# Editing a minibinder against a Herbaspirillum transmembrane protein

Target, a transmembrane protein from Herbaspirillum (possibly one domain of it): MKPSRLFIHPTLPERKVRHGFNWGALTLSTLWAFSEELLPQAGRLFAAEVAAKLLCTFDSPVTWSLALMLTLAKALYCGWRGNDWIVQSLTAKGYRLV

Starting binder, 76 residues in four helices: DPGEEGKIDYVLKNEVFGRPFYLYYHMYYYAKAKRSHMSKESYERNLKILDELDDEEAKELKKQLKEYWKRVEAAQ

Co-folded model of the target and the binder:
Amino acid sequence: MKPSRLFIHPTLPERKVRHGFNWGALTLSTLWAFSEELLPQAGRLFAAEVAAKLLCTFDSPVTWSLALMLTLAKALYCGWRGNDWIVQSLTAKGYRLV
Amino acid sequence: DPGEEGKIDYVLKNEVFGRPFYLYYHMYYYAKAKRSHMSKESYERNLKILDELDDEEAKELKKQLKEYWKRVEAAQ
């Protein structure tokens, strides 16, 4: 089992955040960001999702390929940065790492 | 082109602001609600953790946690 970090707060339940890559973020992307209350990131991911959907409305293999690449890049970015975003959000909310 | 504008409008209504938007909205508020209530078990775990720490921040957090829990009990 990979090591995790425990965060505590005086009025909110404790939270555990794993080190390393976030597989939930990779697979769920925008949905995951909303589920983790990461509104700034969720908004940017949502915008990228809309852009990918709009690219798919053009009748061109080029724009379909760009939509696919944008979607994959978005997912990988979420996986790599996901746990750090959670830690930043918890720190901003007043959580303490123990 | 009316065809392009129609496609954009369709995407906005059905792929952004329709069922996907409802799912995102519901997930956010579900997660927020789940994380906004501290159970007695969570309170006791956090209190034990803070009792084992000896710095001033931990003492202040312990004070705030106890004050919070007193309000929770008063509201029941």

The site on the target combined hydrophobic helical residues (L31, F34, L39, F46, V50, L54), charged residues (E14, R15, E36, E37, E49, K53, R96) and a loop running through I8, P10 and T11. All structures and binding effects described here were inferred by computation, not observed.

## 1. L23H+R35N+R45M+L61K

In binder helix 2, L23 lay against target L31, while R35 formed salt bridges with target E36 and E37 and hydrogen-bonded to the target S35 backbone. R45 (helix 3) paired with target E14, and L61 (helix 4) touched target P10 and R96.

The model output was severely impaired binding, and the starting design stayed. No reliable pose emerged. Losing charge pairs and making hydrophobic contacts polar could both have contributed.

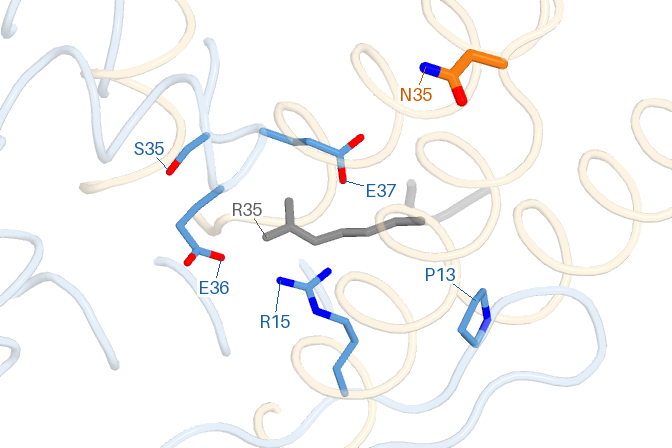
R35N overlaid on the earlier pose near target R15, S35, E36 and E37, with the old side chain gray, the new one orange and target residues blue. These views use one predicted model apiece and draw its polar contacts as dashes; the discussion ignores those that don't recur across predictions.

## 2. E4L+K7R+Y25F+L65V

In binder helix 1, E4 rested on target F58 and K7 on target T57. Y25 (helix 2) had no steady partner, and L65 (helix 4) grazed target P10.

Once this variant was adopted, the binder was predicted to bind more tightly, and it became the best design so far. R7 hydrogen-bonded to the target T57 backbone and reached target F58, which L4 only brushed. F25 met target F34, and V65 settled against target P10. Binder E15 lost a backbone hydrogen bond with target K53 but gained contact with target F46 and V50. The new hydrogen bond and nonpolar contacts plausibly helped, though no edit could be credited alone.

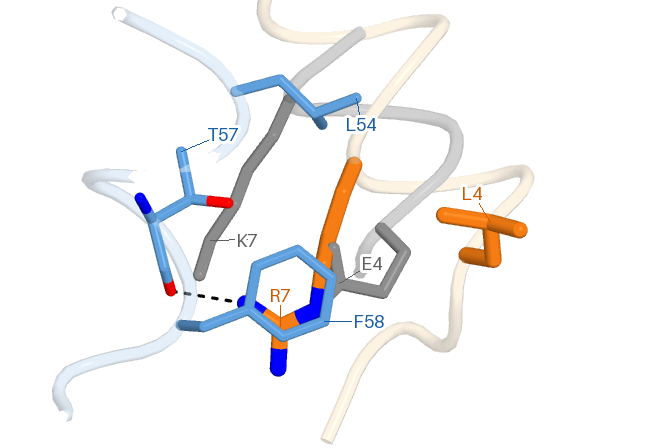
K7R and E4L near target L54, T57 and F58, with the old binder overlaid on the new pose.

## 3. K32V+L50V

Binder K32 (helix 2) lightly touched target E37, and L50 (helix 3) sat against target I8.

K32V+L50V was expected to weaken binding greatly and was dropped. The binder could not be placed with confidence. Valine is shorter than either residue and less suited to helices, so reach or helix stability may have suffered.

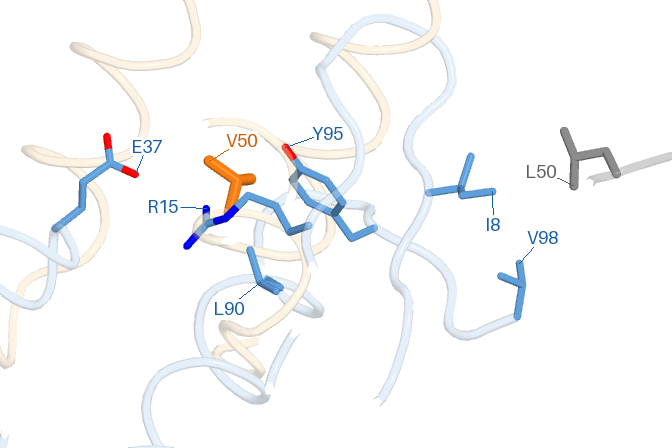
L50V overlaid on the earlier pose near target I8, Y95 and V98.

## 4. E15D+F21N+A31M+R45M

Binder E15 (helix 1) lay along target F46, V50 and K53. In helix 2, F21 touched target F46 and A31 skimmed target S35 and E37. R45 paired with target E14.

The predicted binding outlook was strongly negative, with no dependable pose, and the edits were discarded. Asparagine probably suited target F46 less than an aromatic ring did, and methionine could not maintain the salt bridge of R45, but the causes were not separable.

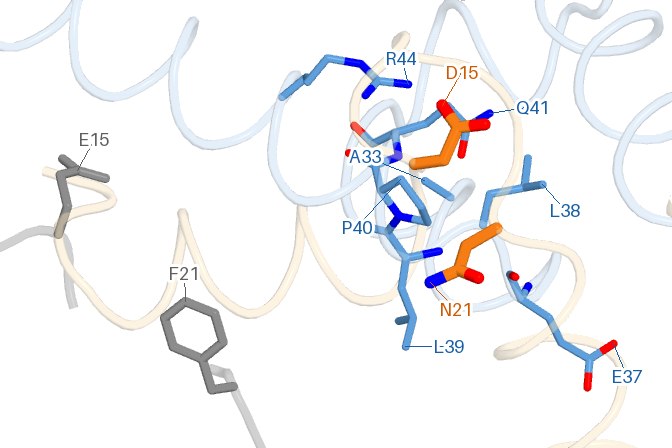
E15D and F21N overlaid on the earlier pose, with target E37, L39, Q41 and R44 among the residues drawn.

## 5. Y24F+K32H+K34M+R35K

All these edits fell in binder helix 2. Y24 nestled against target T30, L31 and F34, while K32 and K34 grazed target E37 and P13, respectively. R35 bridged to target E36 and E37.

For this variant, the interface was modelled to bind far worse, and the best design so far stood. No trustworthy pose was available to explain it. One possibility was that lysine kept the charge of R35 but lacked its broad hydrogen-bonding guanidinium group.

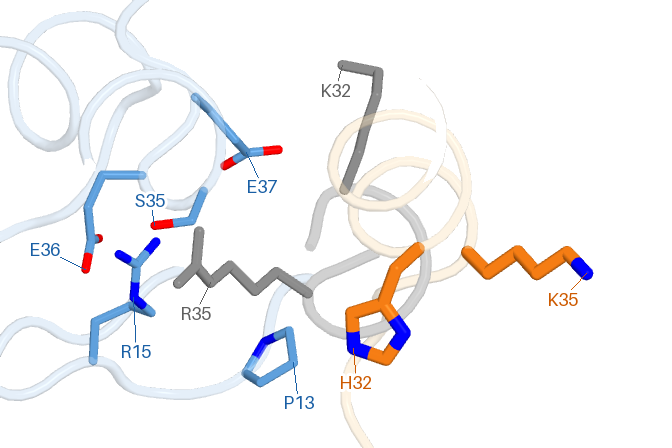
R35K and K32H overlaid on the earlier pose near target P13, R15, S35, E36 and E37.

## 6. L4A+F25Y

Binder L4 (helix 1) had only marginal contact with target F58, and F25 (helix 2) leaned on target F34.

If L4A+F25Y were made, binding would probably be badly compromised, according to the prediction, so neither was kept. The pose became uncertain. The restored hydroxyl may have disfavored contact with target F34, but the starting design had docked with Y25, so the contacts did not explain a loss this large.

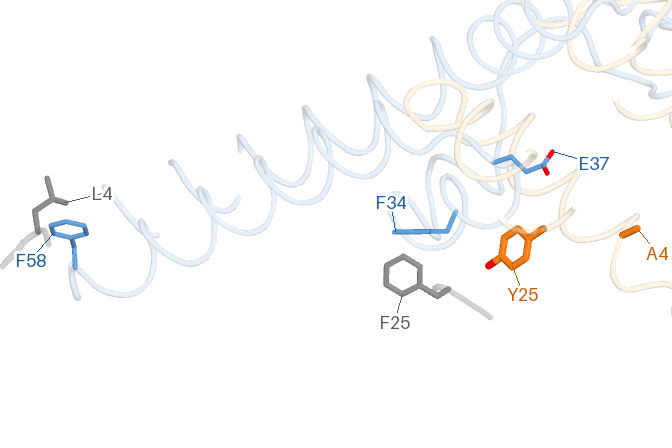
F25Y and L4A overlaid on the earlier pose near target F34, E37 and F58.

## 7. D1G+I49V

D1, at the binder's N-terminus, had no lasting target contact. I49 (helix 3) touched target L6 and I8.

The model output was improved binding, making this the best design so far, with both edits carried forward. G1 stayed clear of the target, and V49 kept the same partners. The smaller side chain may have fitted more comfortably, but the contacts showed no reason for the gain.

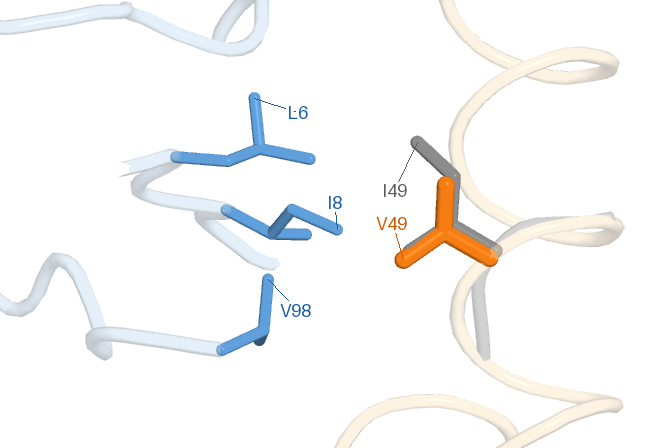
I49V beside target L6, I8 and V98.

## 8. L53F+L61V

Binder L53, in the loop after helix 3, touched target V98. L61 (helix 4) rested among target I8, P10 and R96.

With this variant adopted, the binder was predicted to bind much more loosely, so it was set aside. No convincing pose remained. Both positions stayed hydrophobic, which suggested that shape mattered: phenylalanine may have crowded its partner, or valine fallen short.

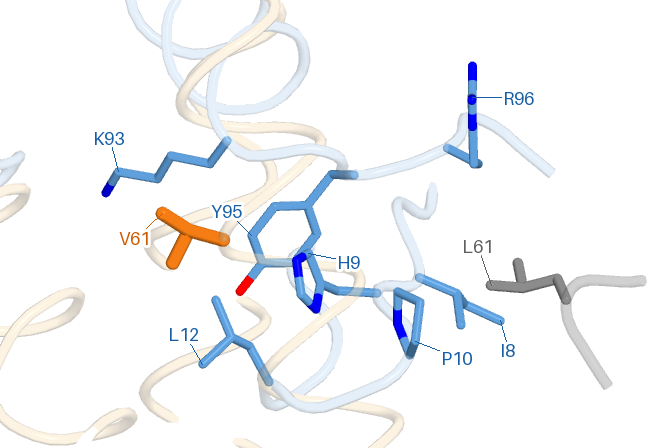
L61V overlaid on the earlier pose near target I8, P10 and R96.

## 9. K32R+K34R+R35K+Q64N

In binder helix 2, K32 made a backbone hydrogen bond with target E37, and K34 grazed target P13. R35 bonded to the target S35 backbone and paired with target E36, despite lying against the like-charged target R15. Q64 (helix 4) touched target P10.

These edits were expected to weaken binding sharply and were not retained. R32 kept its hydrogen bond, R34 changed little, and N64 drew back from target P10. K35 lost both the salt bridge and the hydrogen bond while staying beside target R15. Uncompensated repulsion there was a plausible cause.

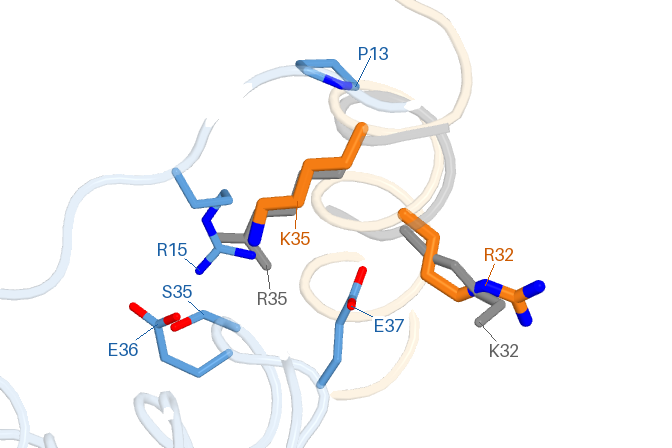
R35K and K32R near target P13, R15, S35, E36 and E37.

## 10. F25I+Y28F

In binder helix 2, F25 touched target F34, and Y28 spanned target F34, E37 and L39.

The predicted binding outlook was roughly neutral, and the best design so far was unchanged. F28 preserved the tyrosine's contacts, suggesting that the ring mattered more than the hydroxyl. I25 lost steady contact with target F34, so that contact appeared dispensable here.

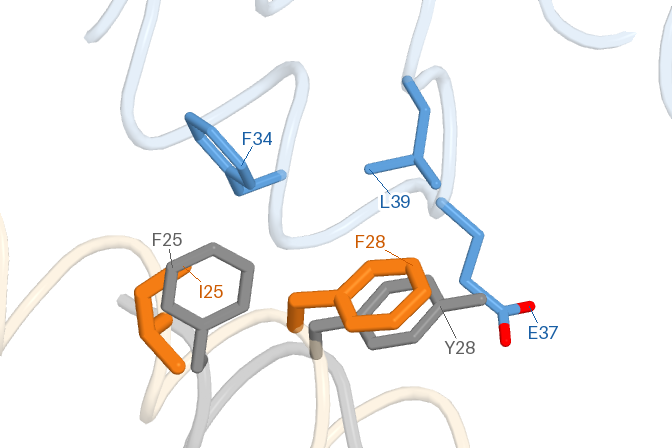
Y28F and F25I beside target F34, E37 and L39.

## 11. R19H+F25D+Y28A+A31P

Binder R19, in the loop after helix 1, touched target F46 and paired with target E49. In helix 2, F25 and Y28 covered target F34, Y28 also reached target E37 and L39, and A31 skimmed target S35 and E37.

For this variant, the interface was predicted to bind far worse, and the edits were abandoned. None of the new residues held a steady contact, and binder R35 lost its hydrogen bond to target S35. A new salt bridge from binder E15 to target K53 evidently did not compensate. Removing both rings probably uncovered target F34, and proline may have distorted the helix.

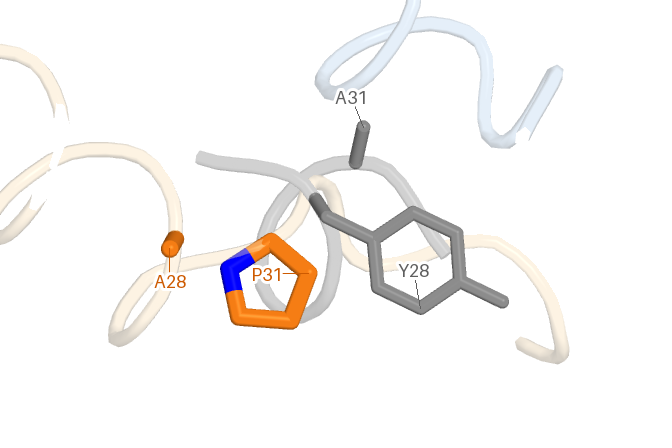
Y28A and A31P, with the old binder overlaid on the new pose and no target residue close enough to be drawn.

## 12. R19K+P20A

Binder R19 contacted target F46 and E49, whereas its loop neighbor P20 had no regular partner.

If R19K+P20A were made, binding would probably be compromised in the model, so the best design so far remained. K19 kept the salt bridge but moved from target F46 to T30 and L31, and A20 stayed out of contact. Binder E15 gained a salt bridge with target K53, while binder V11 lost target L54 and binder Y28 lost target F34. Removing the rigid proline may have let the helices shift.

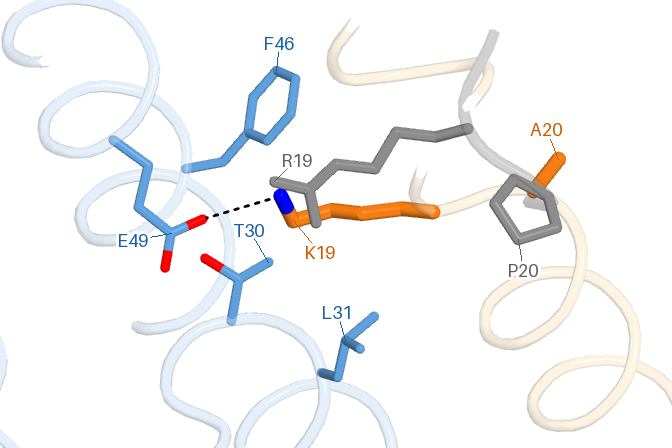
R19K and P20A near target T30, L31, F46 and E49, with the old binder overlaid on the new pose.

## 13. F21I+Y28K+N46D+L53Y

In binder helix 2, F21 met target F46, and Y28 met target F34, E37 and L39. N46 (helix 3) touched target I8, and loop residue L53 touched target V98.

The model output was heavily impaired binding, without a credible pose, and nothing was carried forward. Charges at positions 28 and 46 would have faced hydrophobic partners, a likely penalty, although the other edits could also have contributed.

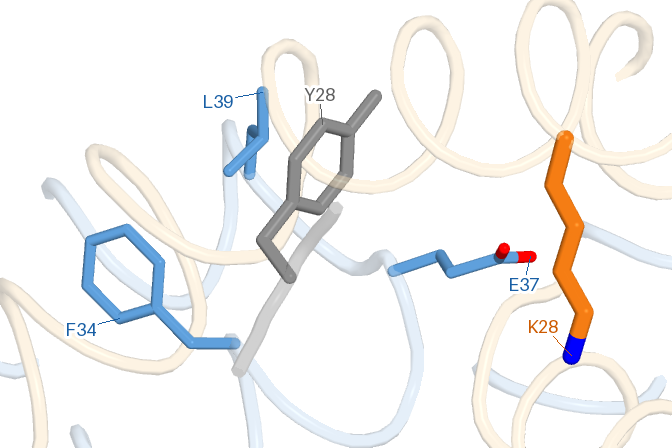
Y28K overlaid on the earlier pose near target F34, E37 and L39.

## 14. R35Y+E57Q

Binder R35 (helix 2) bonded to target S35 and E36 next to target R15. E57 (helix 4) formed a salt bridge with target R96.

Once these edits were in place, the binder was predicted to bind far more loosely, and they were rejected. Y35 lay against target P13 and R15 without the arginine's polar bonds, Q57 only brushed target R96, and binder V49 lost target I8. The missing salt bridges probably outweighed any relief of repulsion with target R15.

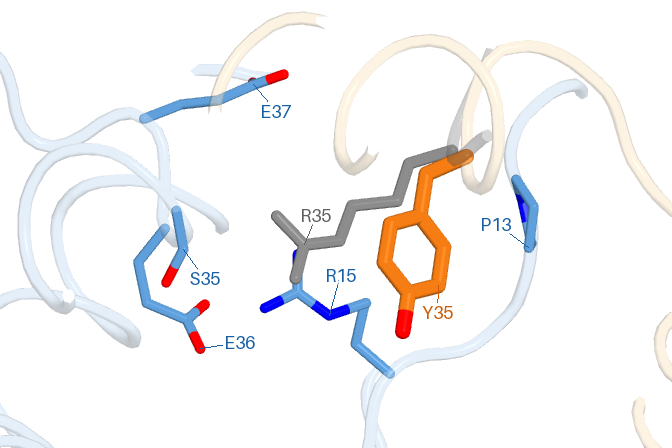
R35Y near target P13, R15, S35, E36 and E37.

## 15. R19H+A31G+L53V+L61K

Binder loop residues R19 and L53 touched target F46 and E49, and target V98, respectively. A31 (helix 2) skimmed target S35 and E37, and L61 (helix 4) contacted target I8, P10 and R96.

This combination was expected to weaken binding substantially and was left behind. H19 lost its partners, while G31 and V53 kept theirs. K61 lost target P10 and put a positive charge near target R96. That mismatch, or glycine loosening helix 2, may have outweighed gains such as a hydrogen bond from binder Y24 to target E49.

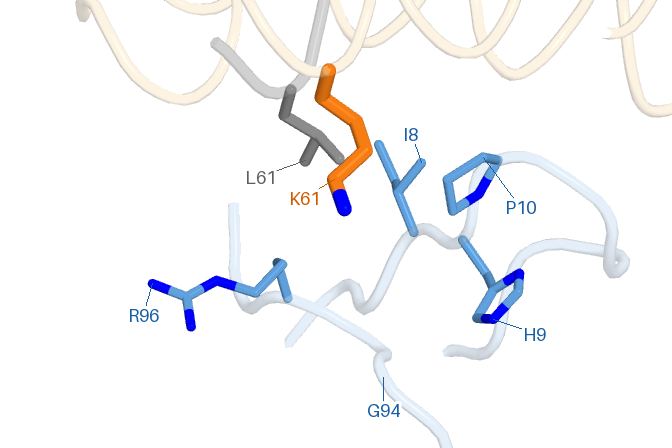
L61K near target I8, P10 and R96.

## 16. E15A+R19E

Binder E15 (helix 1) rested against target K53, and loop residue R19 engaged target F46 and E49.

The predicted binding outlook was about neutral, and the best design so far was retained. A15 only skimmed target F46, V50 and K53, E19 had no steady contact, and binder Y24 gained a hydrogen bond to target E49. The R19 salt bridge therefore seemed nonessential, and its loss alone was unlikely to explain the R19H variants.

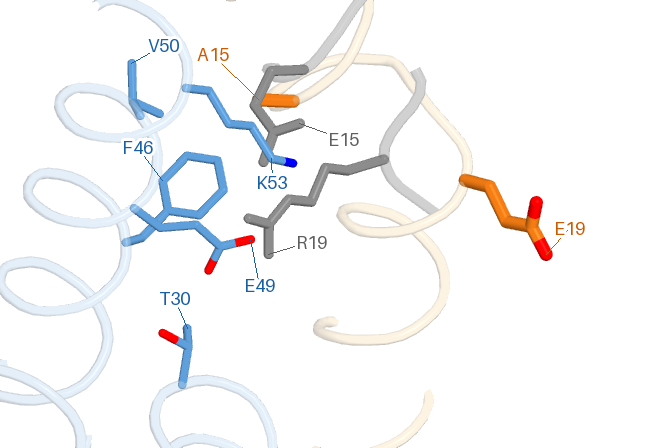
E15A and R19E near target T30, F46, E49, V50 and K53.

## The best design and what the target favors

The best design overall came from variant 7 and carried D1G+E4L+K7R+Y25F+I49V+L65V. It was predicted to bind far better than the start, with a confidently modelled interface.

Final sequence: GPGLEGRIDYVLKNEVFGRPFYLYFHMYYYAKAKRSHMSKESYERNLKVLDELDDEEAKELKKQVKEYWKRVEAAQ

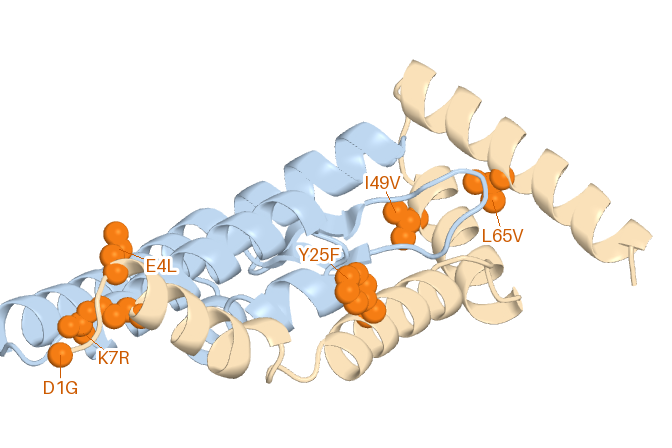
The final complex, with the target pale blue, the binder pale orange and side chains that differ from the start as orange spheres.

Because edits always came in groups, preferences at single positions remained inferences. The predictions favored hydrophobic cover of the target's helices: binder V11 at target L54, binder V16 and F21 at target F46, and binder Y24 at target L31 and F34. Binder position 28 appeared to need an aromatic ring, either tyrosine or phenylalanine, against target F34 and L39. Around target I8, P10 and V98, they favored aliphatic side chains of suitable size, namely binder V49, L50, L53, L61 and V65.

Among polar contacts, the predictions favored arginine at binder position 35 for target S35 and E36, since every variant replacing it fared far worse, even with lysine. They also supported binder R7 at the target T57 backbone, binder R45 at target E14 and binder E57 at target R96. Binder positions 15, 19 and 25 tolerated some substitutions. The predictions argued against removing the ring at binder position 28, placing new charges against hydrophobic patches, and putting proline or glycine in the middle of helix 2.